# Editing a minibinder against a PucR helix-turn-helix domain

We begin with a 65-residue minibinder that rests two helices and its N-terminal loop against the target, a PucR C-terminal helix-turn-helix domain-containing protein from Mycolicibacterium. Every structure and binding effect here is computed, and none is measured.

Starting design: MNLNNLPKSFLKITLKEFRKPVKDYIKELEKELEELEDEEEIKKVKRKIRIEKKAAREFYKEYLN

Target: MGLIDPEGAAQFATALLGDLTEEQLSTLRSFLTHHGSQLKVSEALGIHRNTVRKRLAAIESKLAGSLDDPQLRVNAWIALQTLPAT

Predicted structure:
């Protein structure tokens, strides 16, 4: 496998997260950062917790998995870290 | 998802940064467990804590050693 770190990492992120909108990516990043607390996500993003819950459900649908699964959370975290800043 | 295709140095850095969120989540589950009175809910949260701790140990063993 001759992948360079940035290019291989980008392919990994696209495969897992490519269908997510920028709003969904921001919500997912906040969720993973704030130890899965939807209340802290609501506060960080300035949106109602019902909106957070709905966005997380839509994210789970696109990921084809549950954010209660620690493997999915680790994979998502790693994929998010491969995305360019900005 | 096959993480073995990514460089280990990248995985080490990213997983090191994820330690605190994982540790904090387990702490929240343990705090919830202390406040539960229903035996079925207690069993569910205990299982969740066990799963989270096991997964965290396996990630560290595989990618941070």
């Amino acid at each position: 496998m001759g992948l360079i770190d940035p290019e291989g990492a980008a392919q990994f992120a696209t495969a897992l997260l490519g269908d997510l909108t920028e709003e969904q990516l921001s919500t997912l990043r906040s969720f993973l950062t704030h130890h899965g607390s939807q209340l802290k996500v609501s506060e960080a993003l300035g949106i109602h917790r019902n909106t957070v819950r709905k966005r997380l459900a839509a994210i789970e649908s696109k990921l084809a998995g549950s954010l209660d699964d620690p493997q999915l959370r680790v994979n998502a975290w790693i994929a998010l870290q491969t995305l360019p800043a900005t | 998802m096959n993480l073995n295709n990514l460089p280990k140095s990248f995985l080490k850095i990213t997983l090191k940064e994820f330690r605190k969120p994982v540790k904090d989540y387990i702490k929240e589950l343990e705090k919830e467990l202390e406040e539960l009175e229903d035996e079925e809910e207690i069993k569910k949260v205990k299982r969740k804590i066990r799963i989270e701790k096991k997964a965290a140990r396996e990630f560290y063993k595989e990618y941070l050693n």

Along the binder's first helix, F10, L11, T14, L15 and F18 cover a largely hydrophobic target surface that includes V74, W77, I78, Q81 and T82. Farther along, D24, Y25 and E28 gather around target H35. The second helix meets target P70, and its E52 forms a salt bridge with target R73. The N-terminal loop lies over target A9 and F12.

We compare each mutant with the parent sequence, meaning the best binder so far. Edits carry forward only when the mutant improves on it.

## 1. F10H and F59T

We replace two phenylalanines: F10, which lies against target Q81 and T82, and the loop residue F59, which covers target P70, Q71 and V74. The pair is predicted to weaken binding. H10 makes no lasting contact, and T59 only grazes target V74. Lost hydrophobic burial is a likely cause, though we cannot apportion it between the edits.

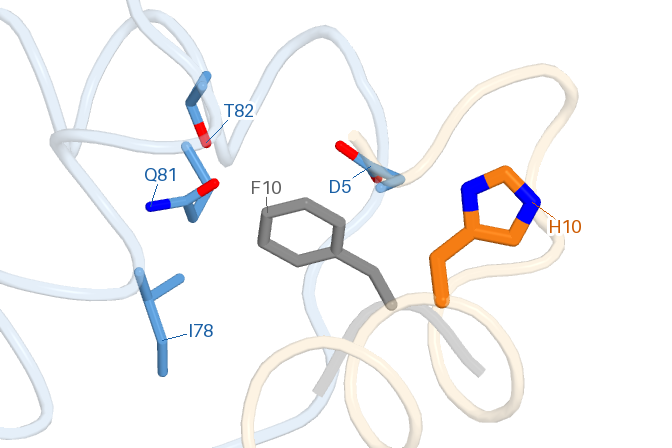
F10H near target D5, I78, Q81 and T82, with the old side chain gray, the new one orange and target residues blue. Only one of the repeated predictions is pictured each time, with dashes for its possible hydrogen bonds; some don't hold up in repeat predictions, and the text doesn't count them.

## 2. Y25W and F59M

Y25 sits against target H35 and R73, and F59 on the patch around target V74. Changing both is predicted to be neutral, so neither edit is kept. W25 additionally reaches target F31 and G36, while M59 retains only target V74. A gain at one site may offset a loss at the other.

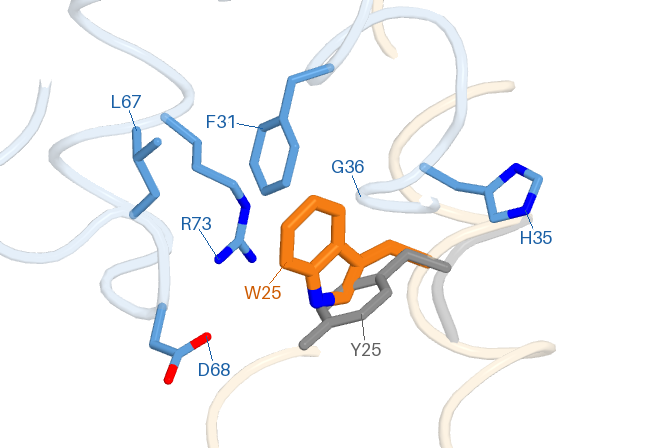
Y25W beside target F31, H35, G36, L67, D68 and R73.

## 3. E17K

Now we reverse a charge on the first helix, where E17 brushes target W77 and Q81. By the score, little changes. K17 just skims target W77, suggesting that charge at this peripheral position matters little in this parent sequence.

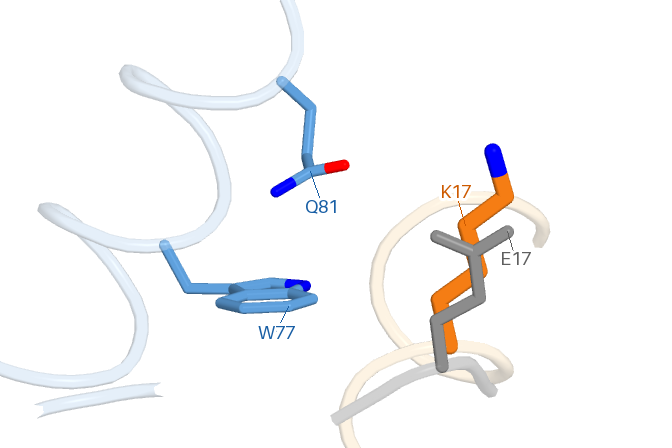
E17K with target W77 and Q81.

## 4. E28Q and K48F

E28 leans on target H35, and K48, in the second helix, lightly touches target D68. This mutant is computed to be unfavorable. Its placement on the target is too uncertain for us to read contacts, so the cause stays open.

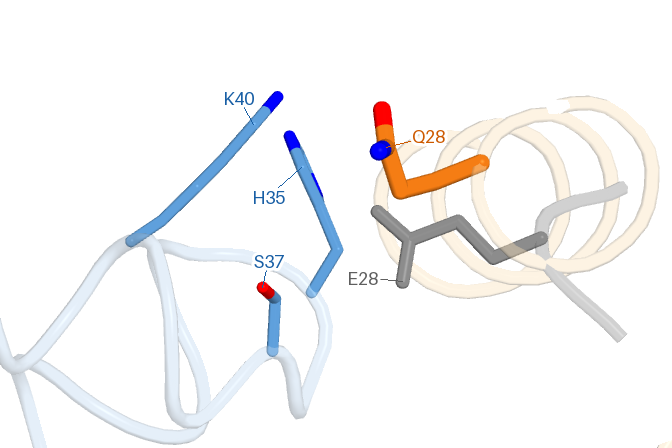
E28Q near target H35, S37 and K40.

## 5. R19M and A56P

Neither R19 in the first helix nor A56 in the second touches the target consistently. The edits are predicted to be deleterious, and no reliable binding arrangement emerges. Proline lacks the backbone amide hydrogen that a helix uses, so P56 may disturb the fold, although R19M could also contribute.

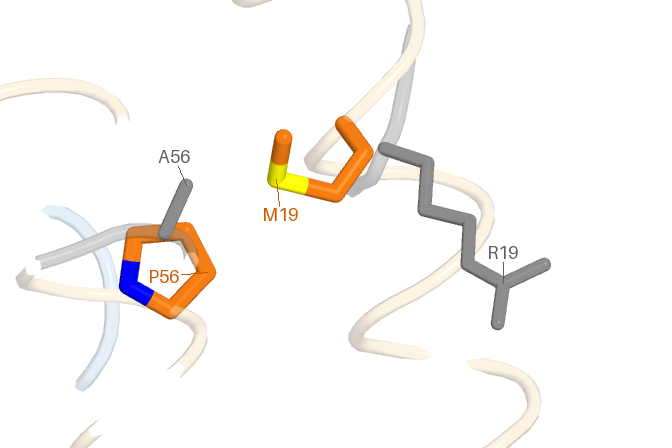
R19M and A56P, with no target residue near enough to draw.

## 6. F10Y, F18Y and Y25R

Three aromatic positions change. F10 meets target Q81 and T82, F18 nestles among target L32, R73, V74 and W77, and Y25 touches target H35 and R73. The mutant is inferior by the score.

Y10 hydrogen-bonds to the backbone of target T82, Y18 keeps the same neighbors, and R25 forms a salt bridge with target D68 while sitting near the positive target R73. Binder L6 loses target A9. These contacts do not readily explain the result, though placing hydroxyl groups in hydrophobic surroundings may carry a cost.

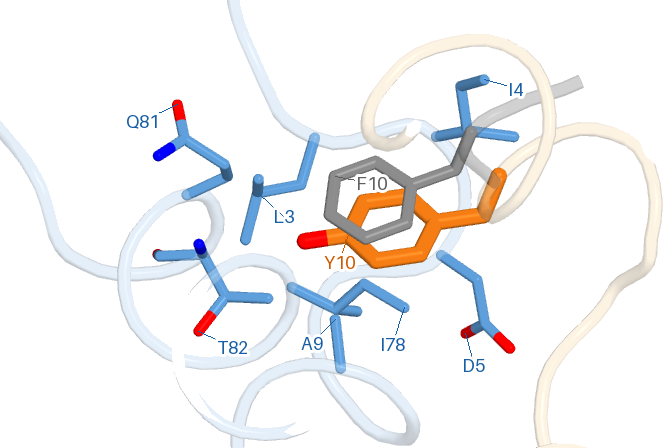
F10Y among target L3, I4, D5, A9, I78, Q81 and T82.

## 7. I13K, P21L and Y25R

In the first helix, I13 has no regular target partner, P21 grazes target L32, T33 and H35, and Y25 rests on target H35 and R73. Together the edits are predicted to strengthen binding, and all three enter the parent sequence.

K13 stays off the interface, while L21 settles against target W77. R25 hydrogen-bonds to the backbone of target H35 and pairs with target D68, despite the nearby positive charge of target R73. Binder E17 now meets target W77, and E28 and K48 form salt bridges with target K40 and D68, respectively. Replacing proline may regularize the helix and help these contacts form, but no edit is tested alone.

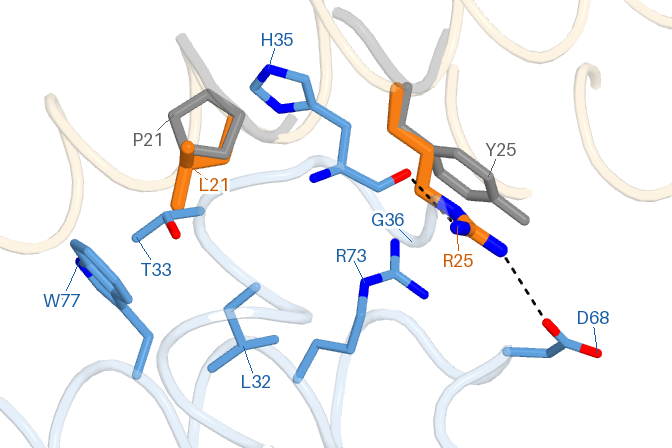
Y25R and P21L with target L32, T33, H35, G36, D68, R73 and W77.

## 8. L15A and E28K

L15 contacts target I78, while E28 touches target H35 and pairs with target K40. The computed effect is unfavorable. A15 no longer reaches the target, and K28 lies against target H35 and S37 without the salt bridge. Binder T14 also loses its backbone hydrogen bond to target W77. Both the smaller hydrophobic side chain and the charge reversal plausibly contribute.

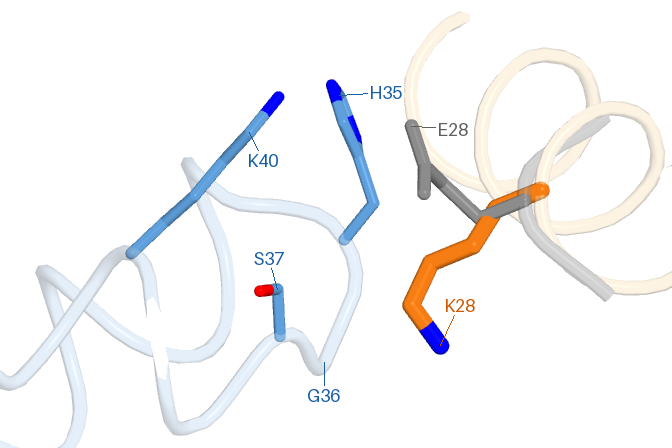
E28K beside target H35, G36, S37 and K40.

## 9. N2Q, E17I and K48H

The loop residue N2 skims target F12, E17 lies on target W77, and K48 pairs with target D68. Binding is predicted to weaken. Q2 and I17 keep those neighbors, but H48 touches target D68 without a salt bridge, as expected of a mostly uncharged side chain. Binder F10 and T14 also lose target Q81, so the cost may be spread across both helices.

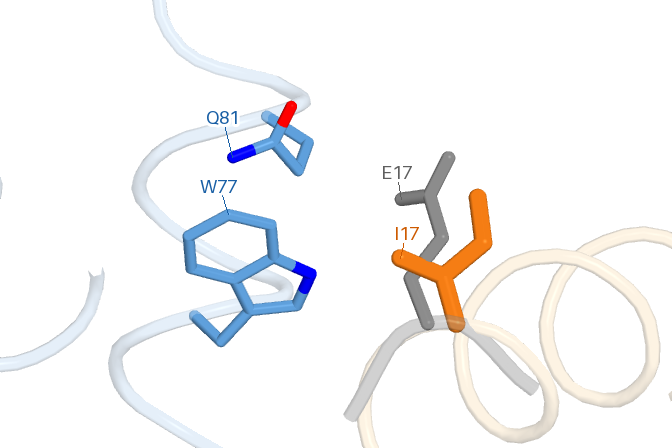
E17I next to target W77 and Q81.

## 10. E58R

E58, in the loop after the second helix, has no persistent target contact. The edit is predicted to be neutral and is not kept. R58 hydrogen-bonds to target Q71, while binder E28 slips off target H35. The added bond apparently brings no net advantage here.

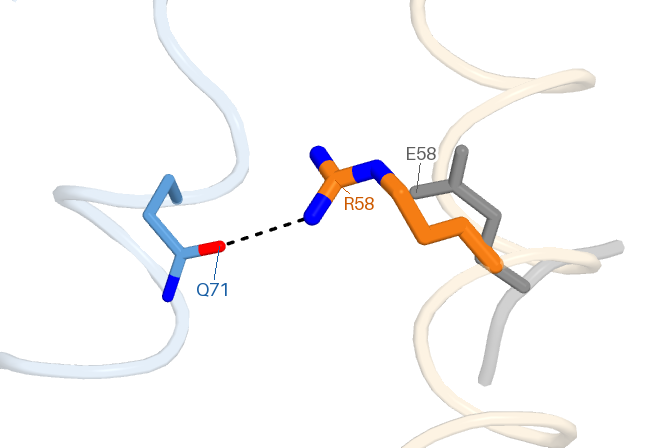
E58R with target Q71.

## 11. K23S, R25Y and Y60F

K23 and Y60 lie off the interface, whereas R25 engages target H35, D68 and R73. By the score, this mutant is inferior. Y25 keeps only its packing against target H35, and binder K48 also loses its salt bridge to target D68. That suggests arginine supports a polar network here, although the accompanying edits prevent a clean test.

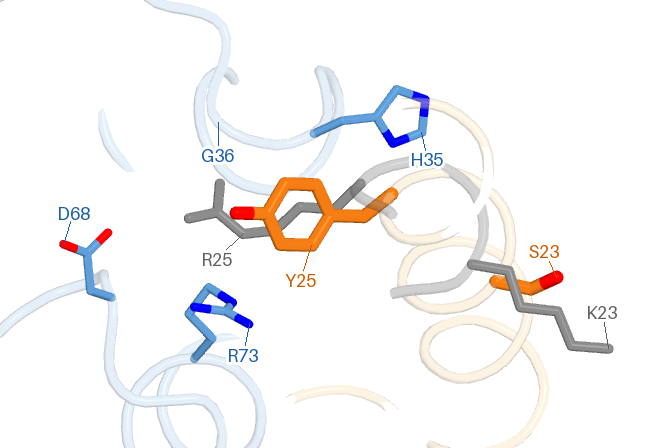
R25Y and K23S with target H35, G36, D68 and R73.

## 12. F18Y

We add a single hydroxyl to F18, whose ring sits among target R73, V74 and W77. This is predicted to be deleterious. Y18 keeps those neighbors, but binder E17 loses target W77, and K48 its salt bridge to target D68. The hydroxyl probably gives up water without finding a hydrogen-bonding partner, and it may nudge the helix.

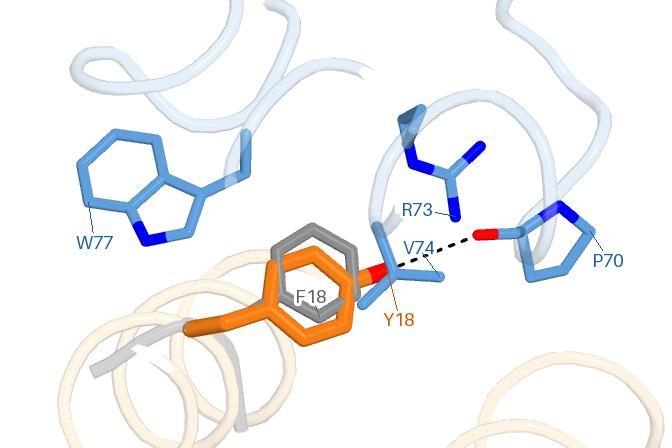
F18Y among target P70, R73, V74 and W77.

## 13. F18Y, K48Y and I51N

F18 occupies that same site, K48 pairs with target D68, and I51 rests on target P70. The combination is computed to be unfavorable. Y48 hydrogen-bonds to target R73, but Y18 loses that residue, N51 leaves the interface, and R25 loses its salt bridge. The new bond seems insufficient to repay the lost packing and charge pairing.

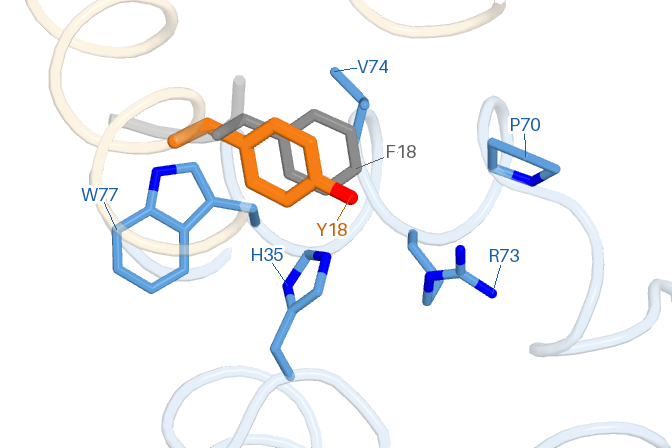
F18Y with target H35, P70, R73, V74 and W77.

## 14. N5G and F59T

Both positions are in loops: N5 has no stable target contact, and F59 now touches only target V74. The mutant is superior by the score and becomes the parent sequence.

G5 brushes target D5 and G8, T59 keeps target V74, and binder Y63 gains contact with target V74 and a hydrogen bond to target N75. Threonine may make room for Y63, or glycine may ease the loop's turn. F59T was also part of the unfavorable first mutant, so a combined result need not describe each edit.

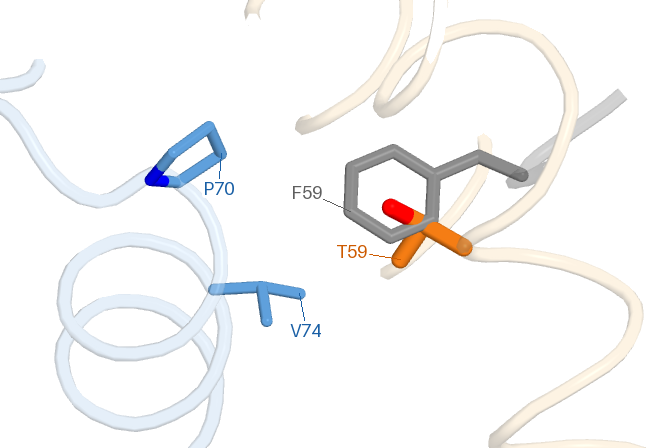
F59T near target P70 and V74.

## 15. E58R

We revisit E58, still without a regular partner on the target. This time the edit is predicted to be beneficial, and we carry it forward. R58 again hydrogen-bonds to target Q71, although T59 loses target V74 and Y63 gives up some hydrogen bonding. Since mutant 10, the parent sequence has changed only by N5G and F59T, so perhaps the smaller neighbor at 59 lets arginine sit more comfortably.

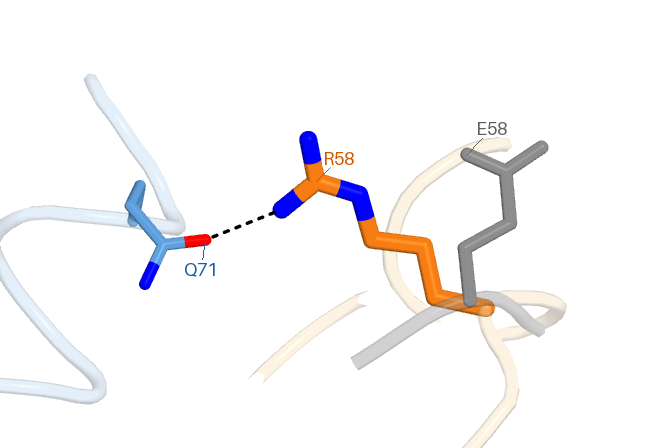
E58R beside target Q71.

## 16. F10V, A55V and R58Q

F10 covers target I4, Q81 and T82, A55 touches target P70, and R58 bonds to target Q71. These edits are predicted to weaken binding greatly. The binder shifts, and V10 has no lasting contact. V55 reaches target R73 as well as P70, and Q58 lies against target P70, Q71 and V74 without the hydrogen bond. Removing a ring at one end while adding bulk at 55 may tilt the binder.

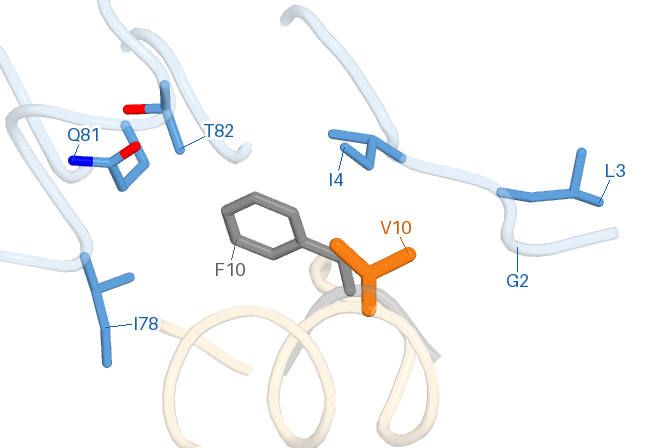
F10V with target G2, L3, I4, I78, Q81 and T82.

## 17. F18Y, L21P and E28D

F18 contacts target P70, R73, V74 and W77, L21 lies on target W77, and E28 pairs with target K40. The mutant is computed to be strongly unfavorable. Y18 retains only target V74 and W77, P21 meets target H35 instead, and the shorter D28 trades the salt bridge for a hydrogen bond to target H35. F18Y was already unfavorable alone, and a helical proline and a lost charge pair probably compound it.

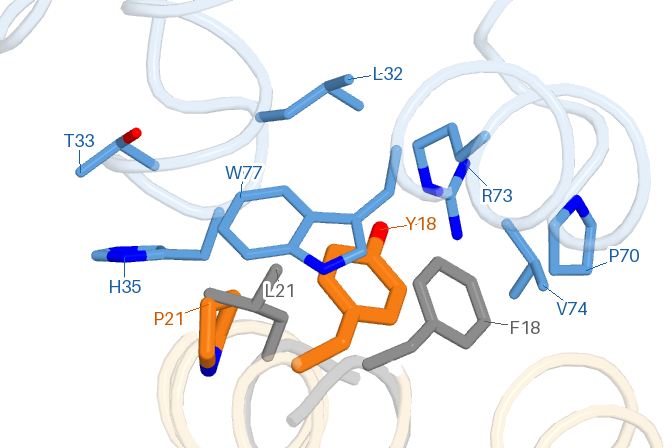
F18Y and L21P with target L32, T33, H35, P70, R73, V74 and W77.

## What this target wants from a binder

Mutant 15 is our best design, carrying N5G, I13K, P21L, Y25R, E58R and F59T. It is far superior to the start by the score, and its interface is predicted with confidence.

Final design: MNLNGLPKSFLKKTLKEFRKLVKDRIKELEKELEELEDEEEIKKVKRKIRIEKKAARRTYKEYLN

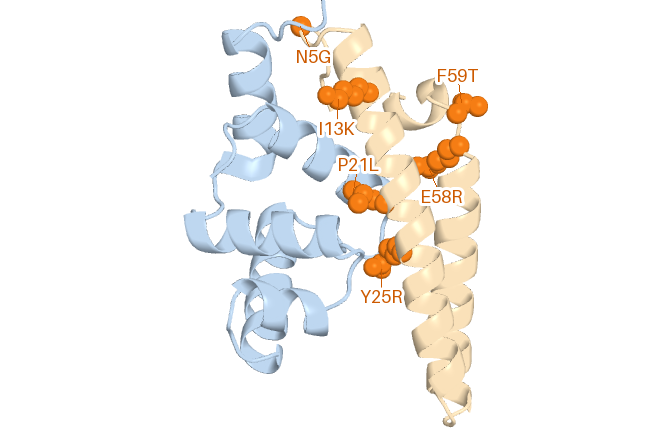
The whole final complex, with the target pale blue, the binder pale orange and side chains that differ from the start as orange spheres.

The predictions favor a hydrophobic face on the binder's first helix: phenylalanine at 10 against target I4, Q81 and T82, leucine at 11 on target I78, phenylalanine at 18 beside target V74 and W77, and leucine at 21 on target W77. The evidence is cleanest at 18, where tyrosine is tested alone.

Around that face, they favor long, complementary charged side chains: R25 for target D68 and the H35 backbone, E28 for target K40, and, alongside G5 and T59, R58 for target Q71. The best design also retains I51 and A55 over target P70, and E52 paired with target R73.

They disfavor a hydroxyl on the ring at 18. Judging from combined edits, they also argue against proline within the helices, smaller side chains at 10 and 15, and edits that break the charge pairs with target K40 and D68.